Student: The site on this Hpt domain-containing protein from Planctomycetota features a tyrosine at the end of a glycine-rich helical stretch, and the binder is a nanobody.

The target sequence: MPVPPNTPGPQSQQSPIVSEFASDPDMAELVALFVQEMPARLASLKASWQSQELSEVQRLAHQIKGASGGYGFSQVGSAAAALEKSLIALSEGSSRSSTDELRSKFDELISLCQRVRT

The starting nanobody: QVQLQESGGGLVQAGGSLRLSCAKSGRDESIVMMGWFRQAPGKEREFVAAILMLGGRGNYADSVKGRFTILRDKGMNTAYLQMNSLEPEDTAVYYCAAVVLDSRSGSAEIFWGQGTQVTVSS

The predicted pose of the binder on its target:
């Protein structure tokens, strides 16, 4: 089998993230469903962020937090929780998180979500 | 300790219906997913249906799509499996499962019920 001809760009050097349930045969089908659904969740997150619909970004992060926890992707869940927490605090007027800080948390969540594999 | 109690199993003729219930009790931990698995004699346990407690979407094994529906209670401690158009091949012990996030570590842990028998006769 031929080896790929070169090292791809920076975003393709990231290692995969597998479920904490990866070795549990009972959970295999559910883990696979979560991974299969991730591209749609990413597309929705990116679209909502680009449109500055921060309440929708908060709702989507909440859903990713729950699903990631349910299927054993705790690193993804933590990043989703961090973003959600910042957005809740901003909406309540209890935080002055900068746009850069929110962007950093958003970018981290996107990066992790892109890496999930079965 | 999280405990799961199944109910609603029994004997039913082919074409019939049953509703299974699974109630969580014990420590007040966050359930993030509840689901149903089954094991027929001589077979490995297989996934049937699962629902995320946030977001509410059900996921189903291909063999039960269109016939089974998983539902959750608003209280987030009970899941139901409505089983319609039952076939003899659905005969199995049905197990409830719940995934709980550990409040300290944030890691997920799965808990299992003791199972309830469903028998579908011709």
């Amino acid at each position: 089998m031929p080896v790929p001809p070169n090292t791809p760009g920076p975003q393709s050097q990231q290692s995969p993230i597998v479920s904490e349930f990866a070795s549990d045969p009972d959970m295999a089908e559910l883990v696979a469903l979560f991974v299969q659904e991730m591209p749609a969740r990413l597309a929705s997150l990116k679209a909502s962020w680009q449109s500055q619909e921060l309440s929708e970004v908060q709702r989507l992060a909440h859903q990713i937090k729950g699903a990631s926890g349910g299927y054993g992707f705790s690193q993804v869940g933590s990043a989703a929780a961090a973003l959600e927490k910042s957005l809740i605090a901003l909406s309540e007027g209890s935080s002055r998180s900068s746009t850069d800080e929110l962007r950093s948390k958003f970018d981290e969540l996107i990066s992790l979500c892109q890496r999930v594999r079965t | 300790q999280v405990q799961l109690q199944e109910s609603g199993g029994g004997l039913v003729q082919a074409g019939g219906s049953l509703r299974l219930s699974c109630a969580k009790s014990g420590r007040d931990e966050s359930i993030v997913m509840m689901g149903w698995f089954r094991q027929a004699p001589g077979k490995e346990r297989e996934f049937v249906a699962a629902i995320l407690m946030l977001g509410g979407r059900g996921n189903y094994a291909d063999s039960v799509k269109g016939r089974f529906t998983i539902l959750r209670d608003k209280g987030m401690n009970t899941a139901y499996l409505q089983m319609n158009s039952l076939e003899p091949e659905d005969t199995a012990v049905y197990y409830c499962a719940a995934v709980v996030l550990d409040s300290r570590s944030g890691s997920a842990e799965i808990f299992w019920g003791q199972g309830t028998q469903v028998t579908v006769s011709s």

How do they meet?

Tutor: That tyrosine is target Tyr71. Just before it, Gly66, Ala67, Gly69 and Gly70 offer little side-chain bulk, letting the nanobody's CDRs approach the helix closely. CDR3 also covers target Phe21 and Met27, while the framework meets target Asp26, Glu29 and Leu30. Every structure and binding effect here is computed rather than measured. Numbering is sequential along each chain, with no antibody scheme, and all mutations are in the binder.

Student: With the start as the working design, what does p.Leu52Tyr/p.Leu101Gln do?

Tutor: Computed binding goes down sharply. Leu52 in CDR2 originally rests against target Ala67 and Tyr71, and Leu101 in CDR3 against target Gly69. The mutant cannot be placed reliably, so its contacts are unknown, and this pair alone cannot tell us which mutation is responsible.

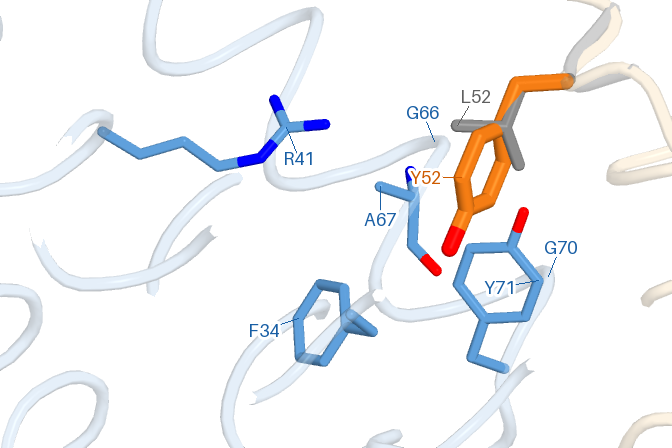
Here p.Leu52Tyr is laid onto the earlier pose, old side chain gray and new orange, with target residues including Ala67 and Tyr71 in blue. Dashes in these pictures mark polar contacts in a single prediction; the text follows the consensus of the predictions, so the two can differ.

Student: And p.Met33Tyr, in CDR1?

Tutor: It is predicted to destabilize the complex severely. Met33 lies against target Met27 and Gly70, and with tyrosine no dependable arrangement emerges. A rigid ring may not fit where flexible methionine does.

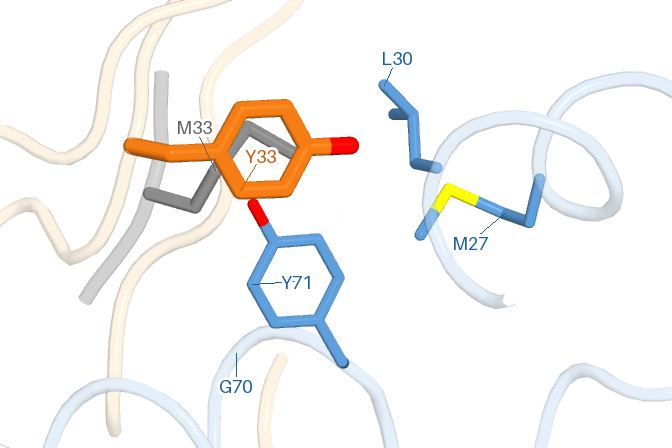
The p.Met33Tyr mutation is shown with target Met27, Leu30, Gly70 and Tyr71.

Student: What about p.Leu52Glu/p.Leu54Gly, both in CDR2?

Tutor: Computed binding goes down. Glu52 keeps target Ala67 and forms a salt bridge with target Arg41, but loses Tyr71. Leu54 covers target His62 and Gly66, whereas glycine only grazes His62 and Gln63. Binder Val32 gains target Gly66, yet the lost hydrophobic packing probably outweighs the gains.

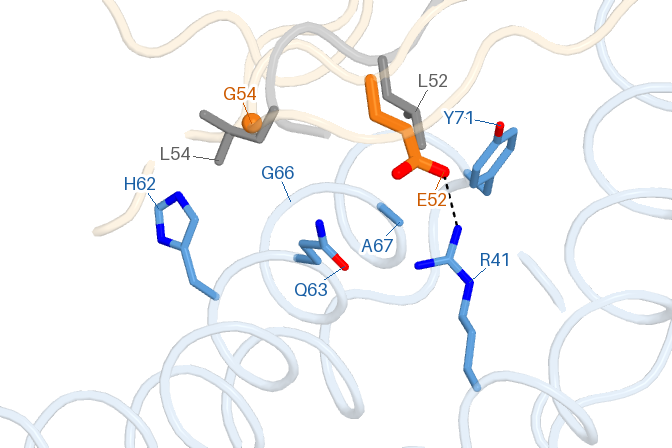
Target Arg41, His62, Ala67 and Tyr71 accompany p.Leu52Glu/p.Leu54Gly.

Student: How does p.Leu52Pro fare?

Tutor: It is predicted to diminish binding. Proline still touches target Ala67 but no longer reaches Tyr71, suggesting that leucine's reach matters. Proline may also constrain the loop's backbone.

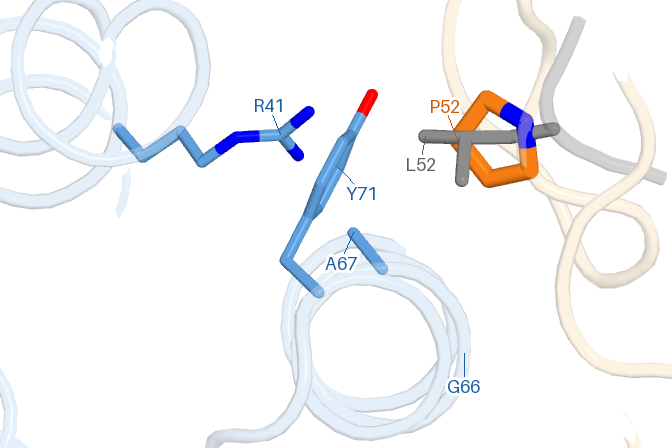
This view shows p.Leu52Pro near target Ala67 and Tyr71.

Student: And p.Leu54Glu?

Tutor: Computed binding is about unchanged, and the start remains the working design. Glutamate loses target Gly66 but stays against His62 and hydrogen-bonds to it, plausibly an even trade.

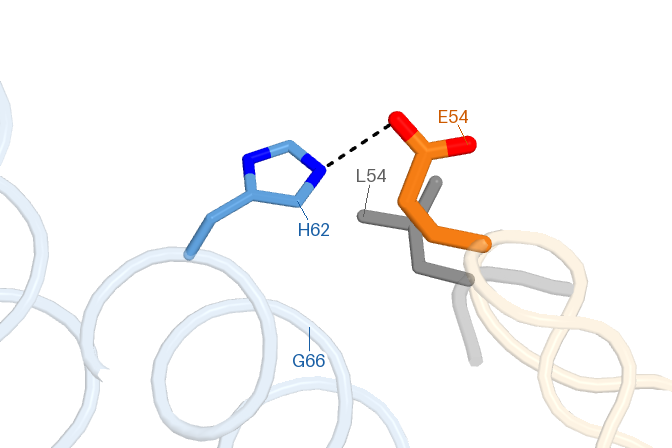
Target His62 and Gly66 are drawn beside p.Leu54Glu.

Student: What happens with p.Val32Tyr, in CDR1?

Tutor: Computed binding goes up, and this becomes the working design. Like valine, tyrosine lies on target Gly69 and Gly70, while binder Leu54 gains contact with target Lys65. Glycines leave the helix backbone exposed, and a broad, flat ring probably covers it better than a small branched side chain.

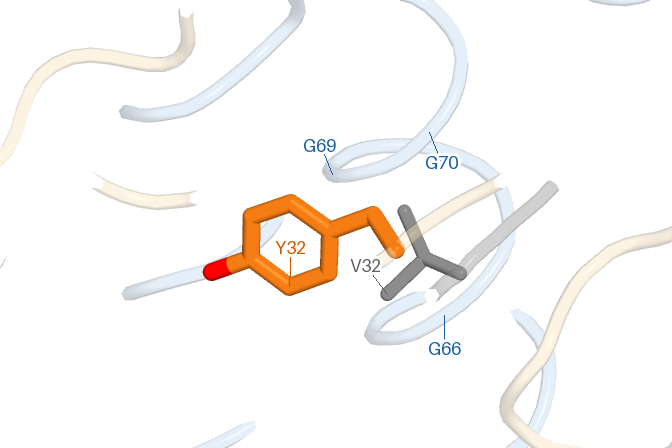
The p.Val32Tyr mutation appears with target Gly66, Gly69 and Gly70.

Student: What does p.Met33Leu/p.Ala108Ser do on that background?

Tutor: The pair is predicted to stabilize the complex, and both mutations carry forward. Binder Leu33 keeps target Gly70 and exchanges Met27 for Tyr71. In CDR3, Ser108 retains alanine's backbone hydrogen bond to target Glu20 and its packing against Phe21. It adds a backbone hydrogen bond to target Ser74, and its hydroxyl bonds to the backbone of target Gly69. Binder Leu54 loses target Lys65. Either the repacking or the new polar bonds could explain the gain, since neither mutation appears alone.

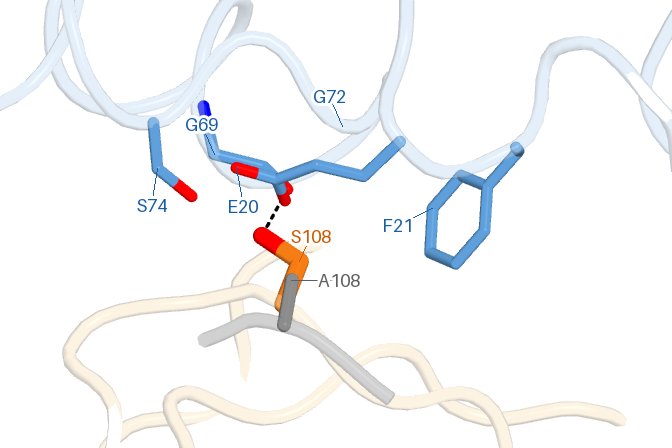
Here p.Ala108Ser is shown with target Glu20, Phe21, Gly69 and Ser74.

Student: And p.Ile110Leu, in CDR3?

Tutor: It is predicted to boost binding and joins the working design. Both isomers contact target Phe21 and Met27, so the contacts don't explain the difference. Moving the branch farther from the backbone may improve the fit to this hydrophobic patch.

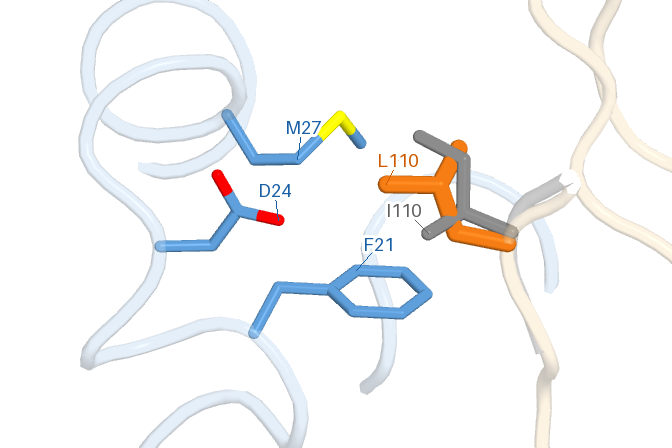
Target Phe21, Asp24 and Met27 are drawn around p.Ile110Leu.

Student: What about adding just p.Leu52Tyr?

Tutor: Computed binding goes down steeply. Leucine's fit against target Ala67 and Tyr71 gives way to a complex too uncertain to interpret. Tyrosine is thus enough for a large predicted loss without any change at binder position 101, perhaps through crowding.

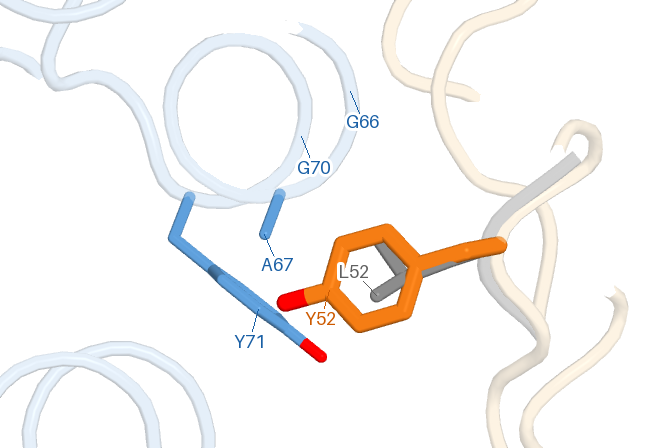
The p.Leu52Tyr variant is laid onto the earlier pose beside target Gly66, Ala67, Gly70 and Tyr71.

Student: How about p.Tyr32Leu/p.Ser107Lys?

Tutor: Together they are predicted to destabilize the complex. In the working design, Tyr32 spans target Gly66, Gly69 and Gly70; leucine loses Gly66. Ser107 in CDR3 only brushes target Glu20 and Ser74, while lysine lies against Glu20 and forms a salt bridge with it. That charge pair apparently cannot make up for the missing ring.

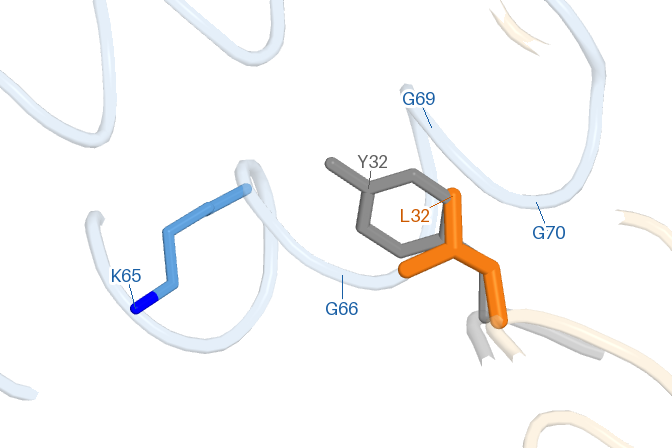
This view shows p.Tyr32Leu with target Lys65, Gly66, Gly69 and Gly70.

Student: And p.Leu52Tyr/p.Ser108Phe?

Tutor: This design is predicted to diminish binding greatly, and it has no trustworthy placement. It replaces the leucine against target Ala67 and Tyr71 and removes the hydroxyl bonded to target Gly69. Since Tyr52 alone causes a large predicted loss, Phe108 cannot be judged separately.

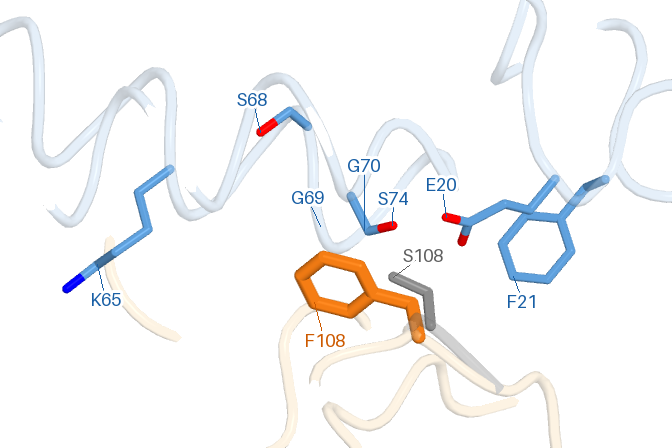
Here p.Ser108Phe is laid onto the earlier pose near target Glu20, Phe21 and Gly69.

Student: What does p.Arg57Thr do in CDR2?

Tutor: Computed binding holds roughly steady, and the working design keeps arginine. Its salt bridge to target Glu37 disappears in the mutant, where threonine makes no lasting contact. The bridge seems to contribute little, perhaps because water competes well for both charges.

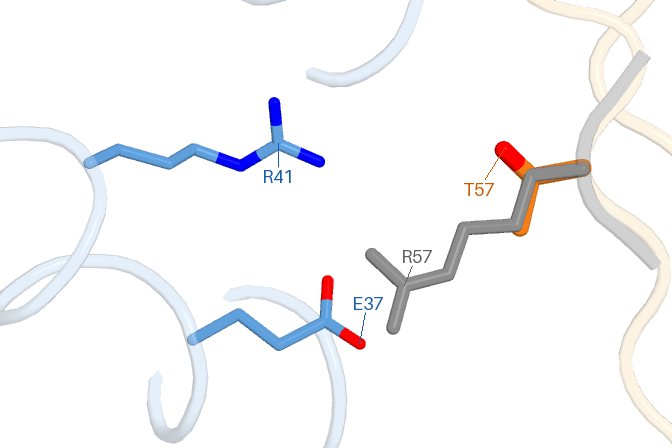
Target Glu37 and Arg41 appear with p.Arg57Thr.

Student: And p.Leu54Lys?

Tutor: It is predicted to destabilize the complex strongly. Leu54 rests on target Gly66, but the lysine design yields no reliable contacts to compare. Because glutamate is tolerated here, a positive charge near target Lys65 is a likelier cause than the loss of leucine.

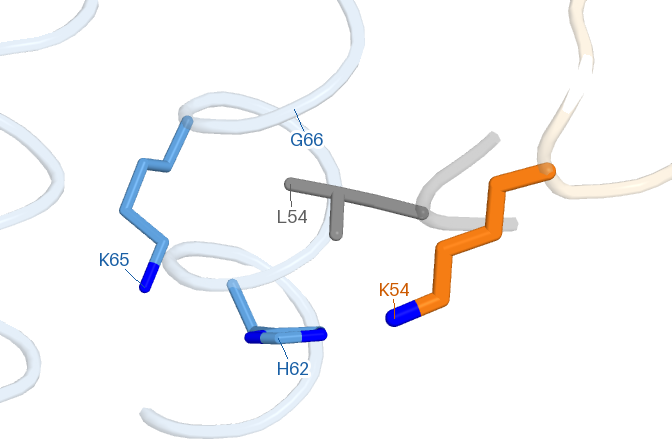
The p.Leu54Lys mutation is shown with target His62, Lys65 and Gly66.

Student: What about p.Tyr32Leu by itself?

Tutor: Computed binding goes down. Leucine again keeps target Gly69 and Gly70 but loses Gly66. With both valine and leucine behind tyrosine, this surface appears to prefer a broad ring to an aliphatic side chain.

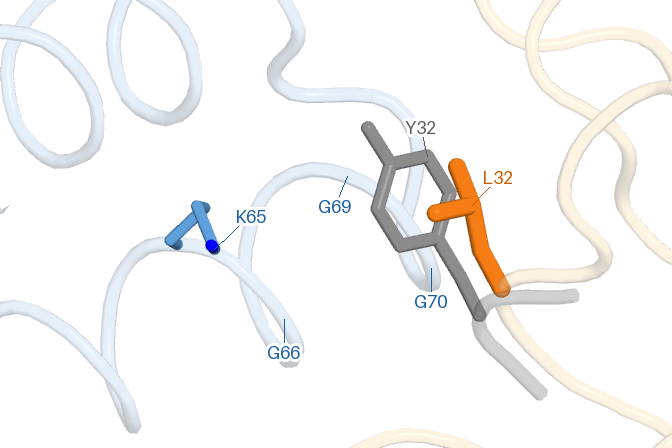
Target Gly66, Gly69 and Gly70 are drawn beside p.Tyr32Leu.

Student: How does p.Leu52Phe compare?

Tutor: It is predicted to diminish binding drastically. Phenylalanine keeps leucine's contacts with target Ala67 and Tyr71, but binder Ala50 loses target Leu30. The ring may wedge the surfaces apart. This also suggests that tyrosine's problem here is bulk more than its hydroxyl.

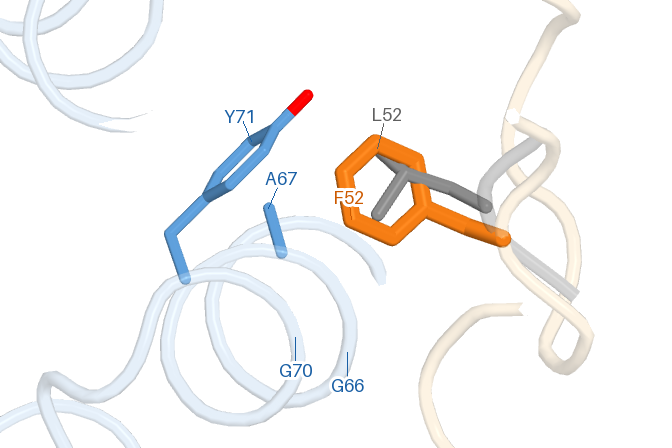
This view shows p.Leu52Phe with target Gly66, Ala67, Gly70 and Tyr71.

Student: And p.Tyr32Leu/p.Arg57Ile?

Tutor: With this pair, computed binding goes down. Leu32 gives up target Gly66, and Ile57 drops the salt bridge to target Glu37 without finding a steady partner. The change at position 32 could account for the result, given its effect alone.

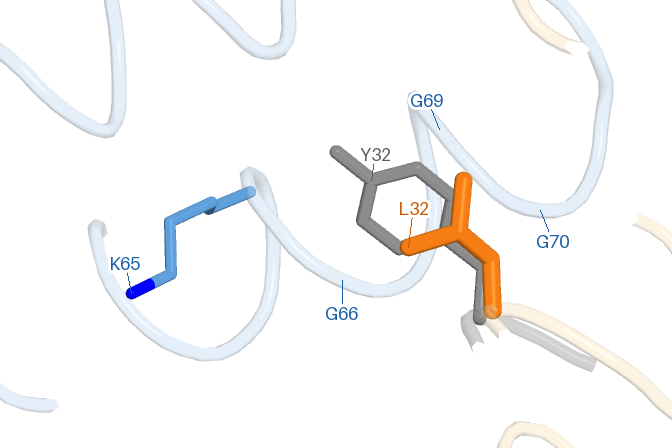
Here p.Tyr32Leu appears near target Lys65, Gly66, Gly69 and Gly70.

Student: What does p.Leu54Glu do in the current working design?

Tutor: Computed binding stays about level, so leucine remains. Packing against target Gly66 is exchanged for a hydrogen bond to target His62, again apparently a balanced swap.

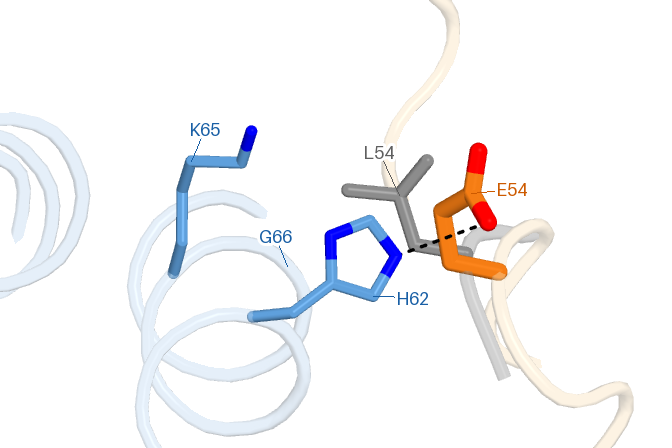
Target His62, Lys65 and Gly66 accompany p.Leu54Glu.

Student: Which design comes out best overall?

Tutor: The one carrying p.Val32Tyr/p.Met33Leu/p.Ala108Ser/p.Ile110Leu. Its computed binding is far above the start's, and its interface is confidently predicted.

Its sequence: QVQLQESGGGLVQAGGSLRLSCAKSGRDESIYLMGWFRQAPGKEREFVAAILMLGGRGNYADSVKGRFTILRDKGMNTAYLQMNSLEPEDTAVYYCAAVVLDSRSGSSELFWGQGTQVTVSS

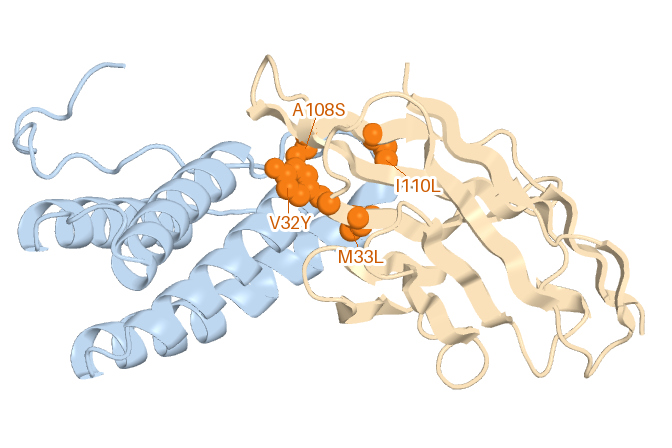
The whole final complex shows the target in pale blue and the binder in pale orange, with side chains that differ from the start as orange spheres.

Student: So what does this target want from a binder?

Tutor: The predictions favor a close fit around the glycine-rich helix: a flat tyrosine at binder position 32 over the target glycines, and a medium-sized leucine at 52 against target Ala67 and Tyr71. They favor leucine at 110 on target Phe21 and Met27 and, as a pair, leucine at 33 beside target Tyr71 with serine at 108 bonding to the backbone of target Gly69. Binder Phe37, Arg45 and Trp112 meet target Asp26, and binder Phe47 and Ala50 meet target Leu30, though no mutation tests them.

The predictions disfavor aromatic rings or proline at binder position 52, tyrosine at 33, lysine at 54 and smaller aliphatic residues at 32. Glutamate at 54 and threonine at 57 are tolerated, but no design that gains a salt bridge while giving up packing on the helix improves computed binding.